Engineer: The target is a YceI family protein from Cytophagales, and the binder is an 81-residue minibinder.

The target sequence: MFRLTTVFAFITAFVLLGYEVGAQEYRIFIHPTSKVTVFGSTNVNTFKFEYTEEISIDRPVRVTMKDGVLRLSGGIINLKVRAFDSGNGIMNKDFRKMLLEEENPFIQVELQALMPTWQPNEVWQEGKAEITININQVVKRYTVNCKVENPGSLLIYGKQRVLLTDYGLVPPVRMMGMVKVSEHVDLDFALRFATDR

The starting binder: GEQEFLDFAKELARAHFSSPQELYNFASDNYDELMSKIYDFEENSLGTADQEAVDEWLLYKELAVAVRKGDAGLLDPFFEN

Structure prediction before any mutation:
């Protein structure tokens, strides 16, 4: 049974008052309407891969708050590489080969921190989140948007451009090199989090 | 077999092109490179290539024929269900 607002409303109230909140553990649930999409292009077309499975955090997450920043430990999402689908079997196969799925079956996303946009006399509504993305054993940090959508729901969202070669990935080629996948892709995501209390 | 090639060719063509004319224009615009890669594959790769690579090479030869004849309609089978 999910209790959708307690941790975020509670923490927001204490941030407004400037209190430091000690560590607490929560089970975090990710709403099924959450989406992760990879948009890419070649010199001849554009394409997308949608994540097709349930998204979850399997372990309790420890949350601490200091100086208006909520820090999280254990907020790890494992996205199966095989669960990304473009609607074309050859493209799906090329995606898995590029990501070296046999050795790296998951892309890991970890929620590291929430940084509310602080204004006097406001319950937290918007802010930034720090995430790390681990692809091909290379970890990169990103700052993305977040907001409280409804009591008990935190949305982390955005479109983050990434360079595949920064992760040591070689973009695929087809047509004997005449069709080339761009090294730039856009990660479009909307992740909706709820807690057990 | 011939059906396995056709199934692969359809999937590869549709991965990047939306019509026979679009594929034809690509092949026509890149004809010299296409021919160079066909010959390089025959000389250097054909004897050790897996079936997917052979099927891709066979598709390139069909593209070259269509361009040489000036007939994009020869590519229609790759976009039919």
């Amino acid at each position: 049974m999910f209790r959708l607002t307690t941790v975020f409303a509670f923490i927001t109230a204490f941030v407004l008052l400037g209190y430091e909140v000690g560590a607490q553990e929560y089970r975090i649930f990710i709403h099924p309407t959450s989406k992760v999409t990879v948009f890419g292009s070649t010199n001849v077309n554009t394409f997308k891969f949608e994540y097709t499975e349930e998204i979850s955090i399997d372990r309790p997450v420890r949350v601490t708050m200091k100086d208006g920043v909520l820090r999280l430990s254990g907020g790890i999402i494992n996205l199966k590489v095989r669960a990304f689908d473009s609607g074309n079997g050859i493209m799906n196969k090329d995606f898995r080969k590029m990501l070296l799925e046999e050795e790296n079956p998951f892309i890991q996303v970890e929620l590291q921190a929430l940084m509310p946009t602080w204004q006097p006399n406001e319950v937290w509504q918007e802010g930034k989140a720090e995430i790390t993305i681990n692809i091909n054993q290379v970890v990169k940090r990103y700052t993305v948007n977040c907001k409280v959508e409804n009591p008990g729901s935190l949305l982390i969202y955005g479109k983050q451009r990434v360079l595949l070669t920064d992760y040591g990935l070689v973009p695929p080629v087809r047509m004997m090199g005449m069709v080339k996948v761009s090294e730039h892709v856009d990660l479009d995501f909307a992740l909706r989090f709820a807690t057990d209390r | 077999g011939e059906q396995e090639f056709l199934d692969f060719a359809k999937e590869l063509a549709r991965a990047h092109f939306s019509s026979p004319q679009e594929l034809y224009n690509f092949a026509s615009d890149n004809y010299d490179e296409l021919m160079s890669k066909i010959y390089d594959f025959e000389e250097n790769s054909l004897g050790t290539a897996d079936q997917e690579a052979v099927d891709e090479w066979l598709l390139y030869k069909e593209l070259a024929v269509a361009v040489r004849k000036g007939d994009a309609g020869l590519l229609d089978p790759f976009f039919e269900n």

What is the site like?

Analyst: It combines a helical stretch of the target, carrying Ile90, Met91, Lys93 and Lys97, with loops bearing Val44, Asn45, Arg174, Met175, Met176, Met178 and Val179. All structures and effects on binding here are computational predictions, not measurements.

Engineer: The first round is Phe17Glu, in a binder loop that touches target Val44. What happens?

Analyst: Predicted affinity is far lower, and the binder can no longer be placed reliably. A charge is probably unwelcome beside that nonpolar valine. The starting design remains the baseline, which changes only when a round improves on it.

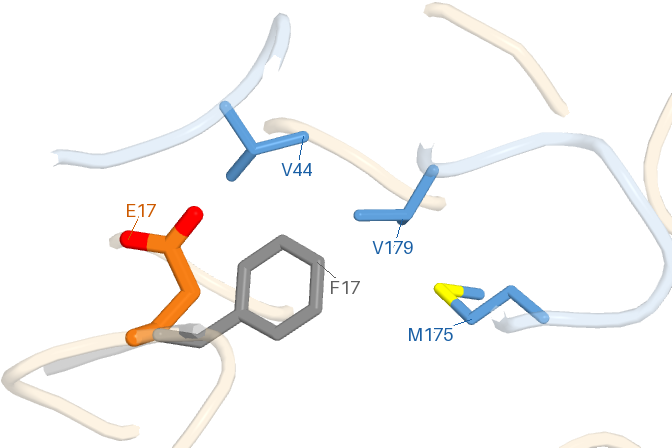
Phe17Glu, with the old side chain gray, the new one orange, and target Val44, Met175 and Val179 blue. Throughout, dashed lines are the polar contacts of just the one model drawn; the text goes by what most predictions agree on, which may be fewer bonds.

Engineer: And Glu11Gln? In the binder's first helix, Glu11 hydrogen-bonds to target Asn88 and Gly89 and rests against Ile90.

Analyst: Predicted affinity is about the same. Glutamine keeps those contacts and adds a hydrogen bond to the target's Ile90 backbone, so the negative charge seems dispensable.

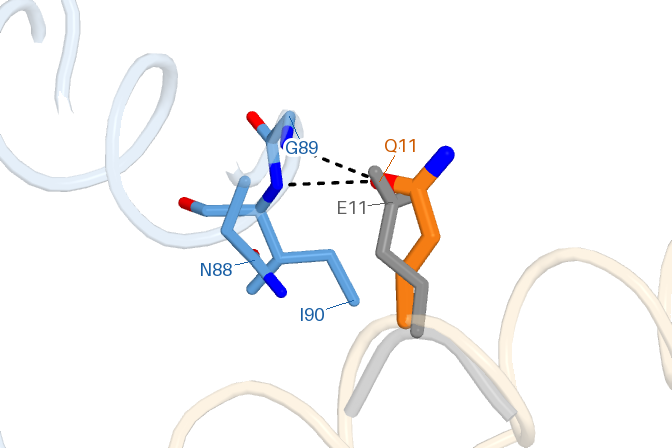
Glu11Gln beside target Asn88, Gly89 and Ile90.

Engineer: What about Leu12Trp with His16Thr, in that same helix? Leu12 touches target Ile90 and Arg174, while His16 meets Val44 and Val179 and hydrogen-bonds to Asn45.

Analyst: Computed affinity hardly moves. Trp12 contacts target Ile90 and Met175, with a backbone hydrogen bond to Arg174. Thr16 switches its hydrogen bond to Arg174, which loses its salt bridge with binder Glu52. Gains and losses may cancel.

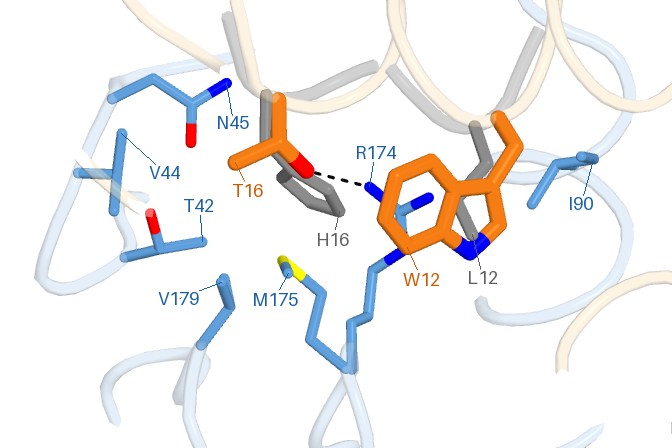
Leu12Trp and His16Thr among target Val44, Ile90, Arg174 and Met175.

Engineer: How does Phe17Val fare, back at the loop contact with target Val44?

Analyst: It gives lower predicted affinity. Val17 makes no lasting contact, and binder His16 loses its hydrogen bond to target Asn45. Being nonpolar is apparently insufficient without phenylalanine's reach.

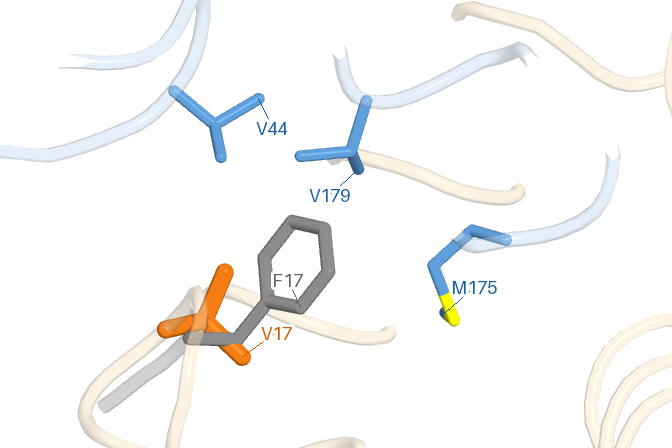
Phe17Val with target Val44, Met175 and Val179.

Engineer: Leu23Val changes a residue in the binder's second helix that only grazes target Met175. Does it matter?

Analyst: Modelled affinity is essentially unchanged. Valine has no stable contact with the target, suggesting that the original one contributes little.

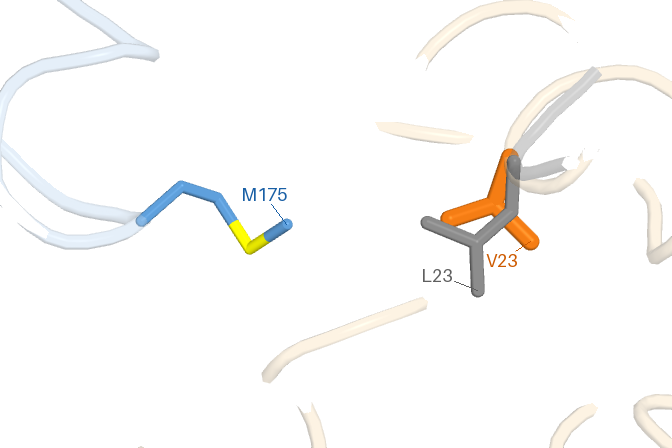
Leu23Val with target Met175.

Engineer: What does Glu11Trp do, where glutamate hydrogen-bonds to the target's Gly89 backbone?

Analyst: Predicted affinity comes out lower. Tryptophan lies against target Asn88, Gly89 and Ile90 and retains the backbone bond to Asn88, but the bond to Gly89 is gone. Glutamine preserves it, so losing that bond or adding bulk may be the cost.

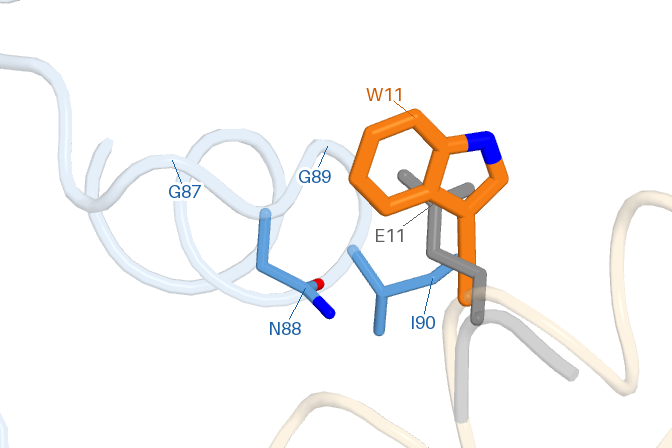
Glu11Trp beside target Asn88, Gly89 and Ile90.

Engineer: And Phe8Leu with Glu11Arg? Both original residues sit in the first helix and touch target Ile90.

Analyst: The pair has lower predicted affinity, and no reliable bound arrangement emerges. Leucine may cover Ile90 less well, or arginine may suit the neighboring backbone poorly, but the two effects cannot be separated.

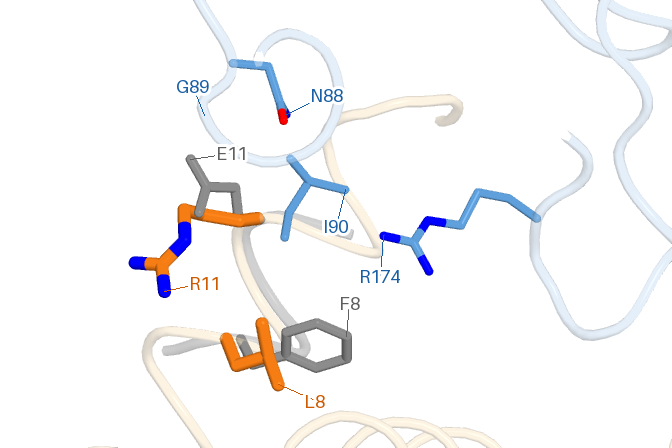
Phe8Leu and Glu11Arg with target Asn88, Gly89 and Ile90.

Engineer: Next is Lys37Met, in the second helix. Lys37 leans on target Met176 and hydrogen-bonds to its backbone.

Analyst: Expected affinity stays level. Methionine gives up the hydrogen bond while touching target Met176 and Met178, plausibly an even trade of polar for nonpolar contact.

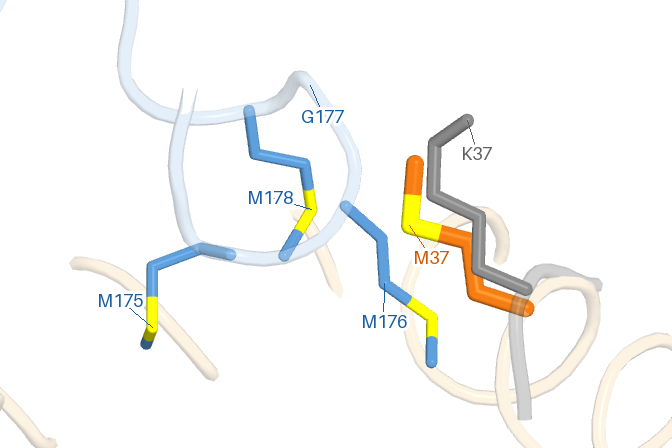
Lys37Met near target Met176 and Met178.

Engineer: What about His16Tyr with Glu52Asn? His16 hydrogen-bonds to target Asn45, and Glu52, in the third helix, forms salt bridges with target Lys93, Lys97 and Arg174.

Analyst: There is little change in predicted affinity. Tyr16 reaches target Thr42, Asn45, Met91, Arg174 and Val179, whereas Asn52 has no lasting partner. Broader packing might offset the lost salt bridges.

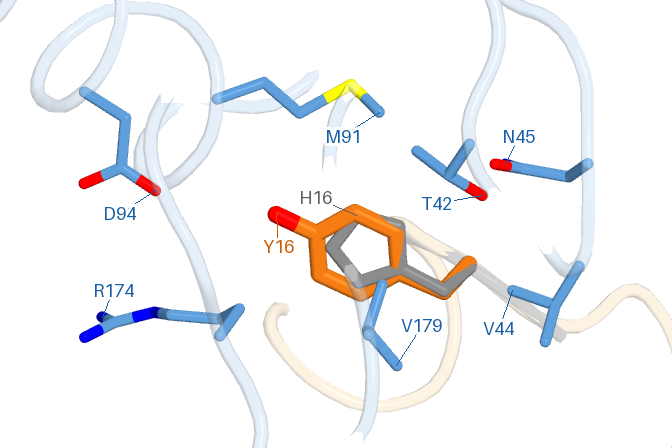
His16Tyr among target Thr42, Asn45, Met91, Arg174 and Val179.

Engineer: Then comes Lys37Arg, at the contact with target Met176, plus Leu46Asp, at a binder loop position with no regular target contact.

Analyst: Computed affinity is similar to the baseline's. Arginine reproduces lysine's packing and hydrogen bond, and Asp46 stays unengaged, which probably leaves the interface much as it is.

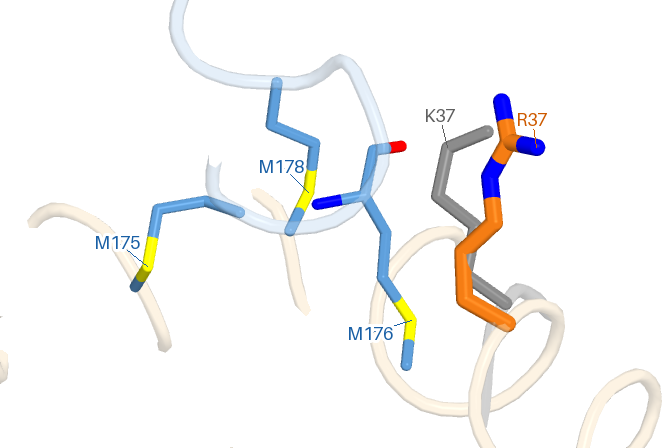
Lys37Arg near target Met175, Met176 and Met178.

Engineer: How about His16Gln with Tyr60Trp? His16 bonds to target Asn45, while Tyr60, in the third helix, touches target Met175 and Met176 and hydrogen-bonds to their backbones.

Analyst: Together they leave predicted affinity about even. Those hydrogen bonds disappear, but Gln16 still touches target Val44, Asn45 and Val179, and Trp60 extends to Met178. The added packing may compensate.

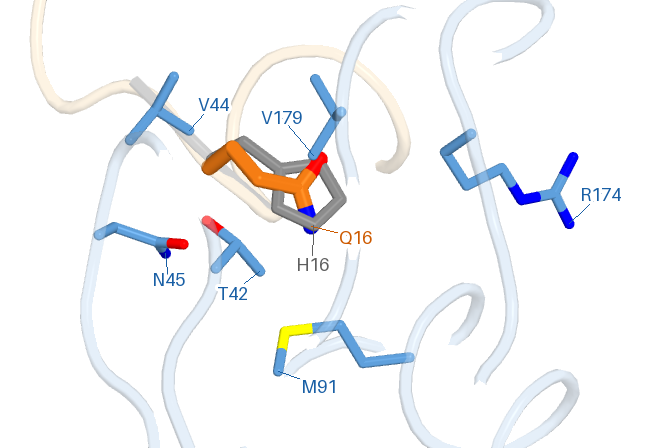
His16Gln with target Val44, Asn45 and Val179.

Engineer: And His16Tyr alone, replacing the histidine that meets target Val44, Asn45 and Val179?

Analyst: Predicted affinity is higher, and this becomes the baseline. Tyrosine loses the Asn45 hydrogen bond but contacts target Thr42, Val44, Met91, Arg174 and Val179, so its larger ring probably fills the space better. Since the gain vanishes alongside Glu52Asn, binder Glu52's salt bridges appear useful too.

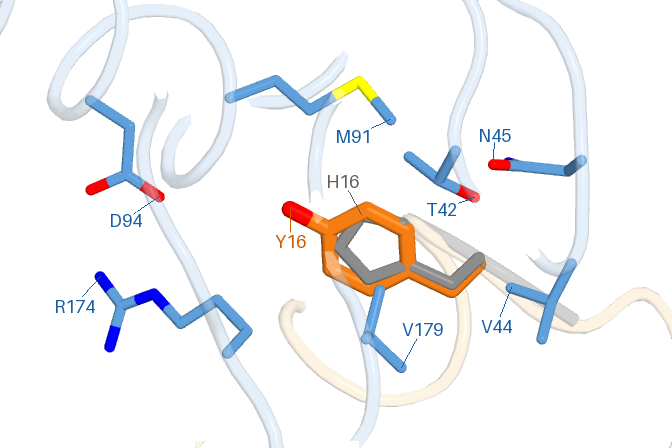
His16Tyr among target Thr42, Val44, Met91, Arg174 and Val179.

Engineer: On that baseline, what do Leu12Phe and Phe26Leu do? Leu12 touches target Ile90, Arg174 and Met175, and Phe26, in the second helix, spans target Val44, Met178 and Val179.

Analyst: They lower the predicted affinity. Phe12 keeps the same partners, but Leu26 retains only Met178. Binder Glu33 loses its Met178 contact and Glu56 its bond to target Met175, although binder Tyr16 and Phe17 gain contacts. Removing the Phe26 ring is a plausible cause, though neither mutation appears alone.

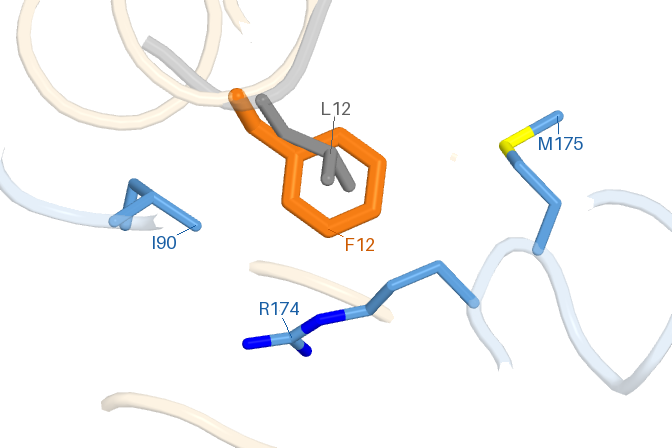
Leu12Phe beside target Ile90, Arg174 and Met175.

Engineer: What about Pro20Ala with Tyr60Ile? Pro20, in the second helix, has no consistent target contact, while Tyr60 packs and hydrogen-bonds with target Met175 and Met176.

Analyst: Predicted affinity is far higher, and both mutations join Tyr16 in the baseline. Ile60 touches both methionines without the hydrogen bonds, and Ala20 stays off the target. Binder Glu56 now nestles against target Arg174 and Met175, and binder Leu59 against Met175. The smaller isoleucine may let the third helix settle closer, and alanine may favor the second helix's fold, but the credit cannot be divided.

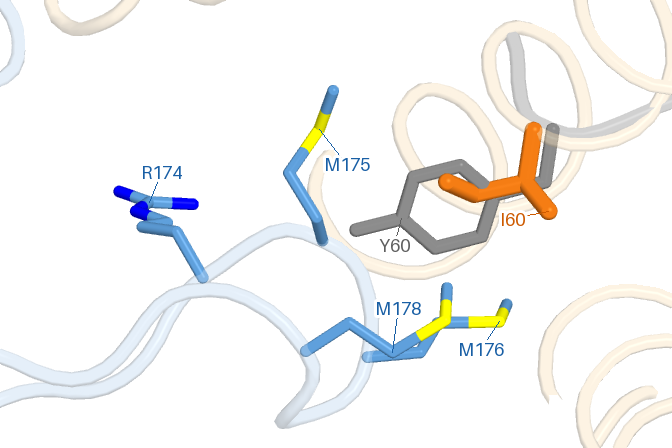
Tyr60Ile with target Arg174, Met175, Met176 and Met178.

Engineer: Does Glu33Leu change anything? That second-helix glutamate lies against target Met178.

Analyst: Modelled affinity holds steady. Leucine touches the same methionine, so a more hydrophobic side chain seems to add little here.

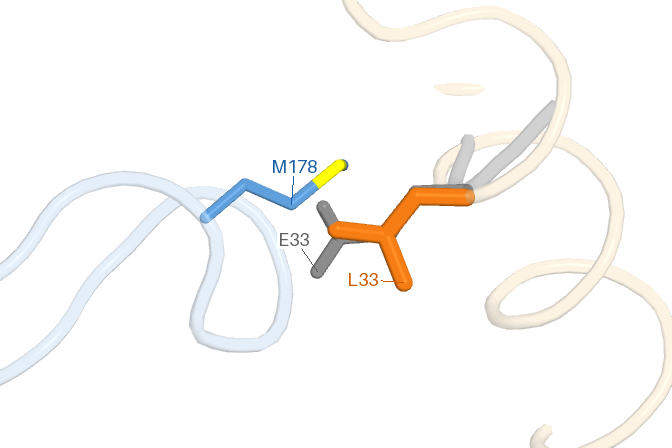
Glu33Leu beside target Met178.

Engineer: And Glu11Asp with Met35Lys? Glu11 contacts target Asn88, Gly89 and Ile90, while Met35, in the second helix, has no settled target partner.

Analyst: The predicted affinity is comparable. Lys35 stays unengaged, and Asp11 keeps the Asn88 backbone bond and Ile90 contact but loses the Gly89 bond. That bond thus looks nonessential, making bulk the likelier problem with Trp11.

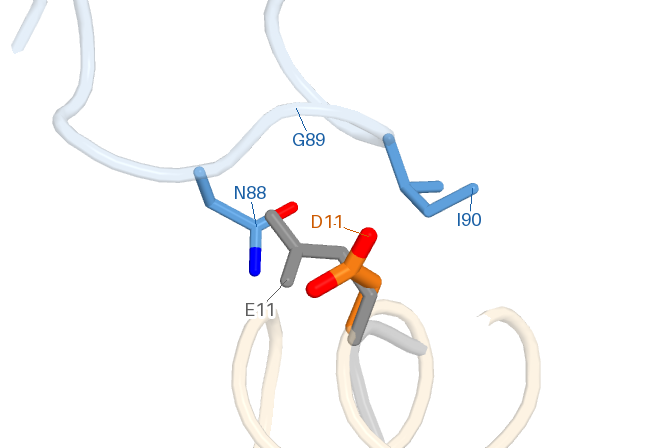
Glu11Asp beside target Asn88, Gly89 and Ile90.

Engineer: What follows from Phe8Glu with Lys37Arg? Phe8 covers target Ile90, and Lys37 rests on target Met176.

Analyst: Affinity is predicted to be lower. Glu8 scarcely reaches Ile90, binder Leu12 loses target Met175, and binder Glu52 sits near the like charge of target Asp94. Arg37 hydrogen-bonds to Met176 and also touches target Gly177 and Met178. Because Lys37Arg is tolerated in an earlier pairing, losing the Phe8 ring is the likelier cause, though the baseline differs.

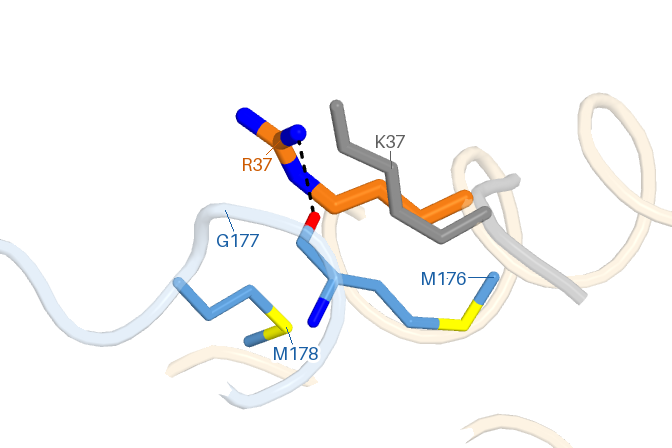
Lys37Arg near target Met176, Gly177 and Met178.

Engineer: Which design is best overall?

Analyst: The one carrying His16Tyr, Pro20Ala and Tyr60Ile, with a confidently modelled interface and far higher predicted affinity than the start.

Its sequence: GEQEFLDFAKELARAYFSSAQELYNFASDNYDELMSKIYDFEENSLGTADQEAVDEWLLIKELAVAVRKGDAGLLDPFFEN

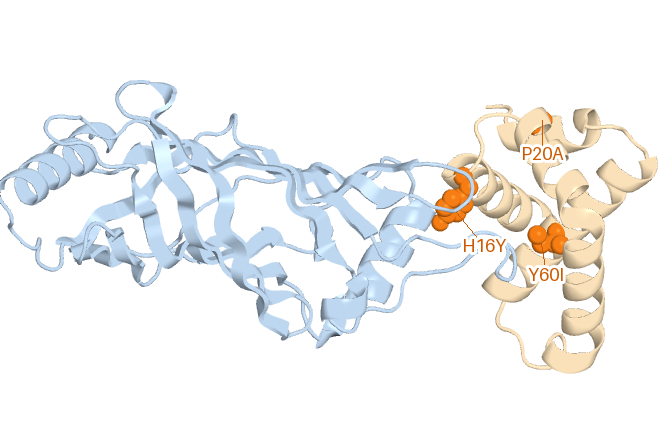
The final complex, with the target pale blue, the binder pale orange and the mutated side chains as orange spheres.

Engineer: So what does this target want from a binder?

Analyst: The predictions favor aromatic rings over its nonpolar patches: binder Tyr16 among target Thr42, Met91, Arg174 and Val179, and binder Phe17 against Val44. Paired mutations also suggest keeping binder Phe8 over target Ile90, and Phe26 across Val44, Met178 and Val179.

Along target Met175 and Met176, they favor close hydrophobic packing from binder Leu59 and Ile60, with the isoleucine's support coming only in combination with Ala20. Acidic side chains suit the target's basic residues: binder Glu52 pairs with Lys93 and Arg174, and binder Glu56 with Arg174.

Binder position 11 accepts modest polar side chains such as glutamate, glutamine or aspartate, while positions 23, 33 and 37 show some latitude. The predictions argue against a small or acidic residue at 17, tryptophan at 11 and, less certainly, removing the rings at 8 and 26 or the charge at 52.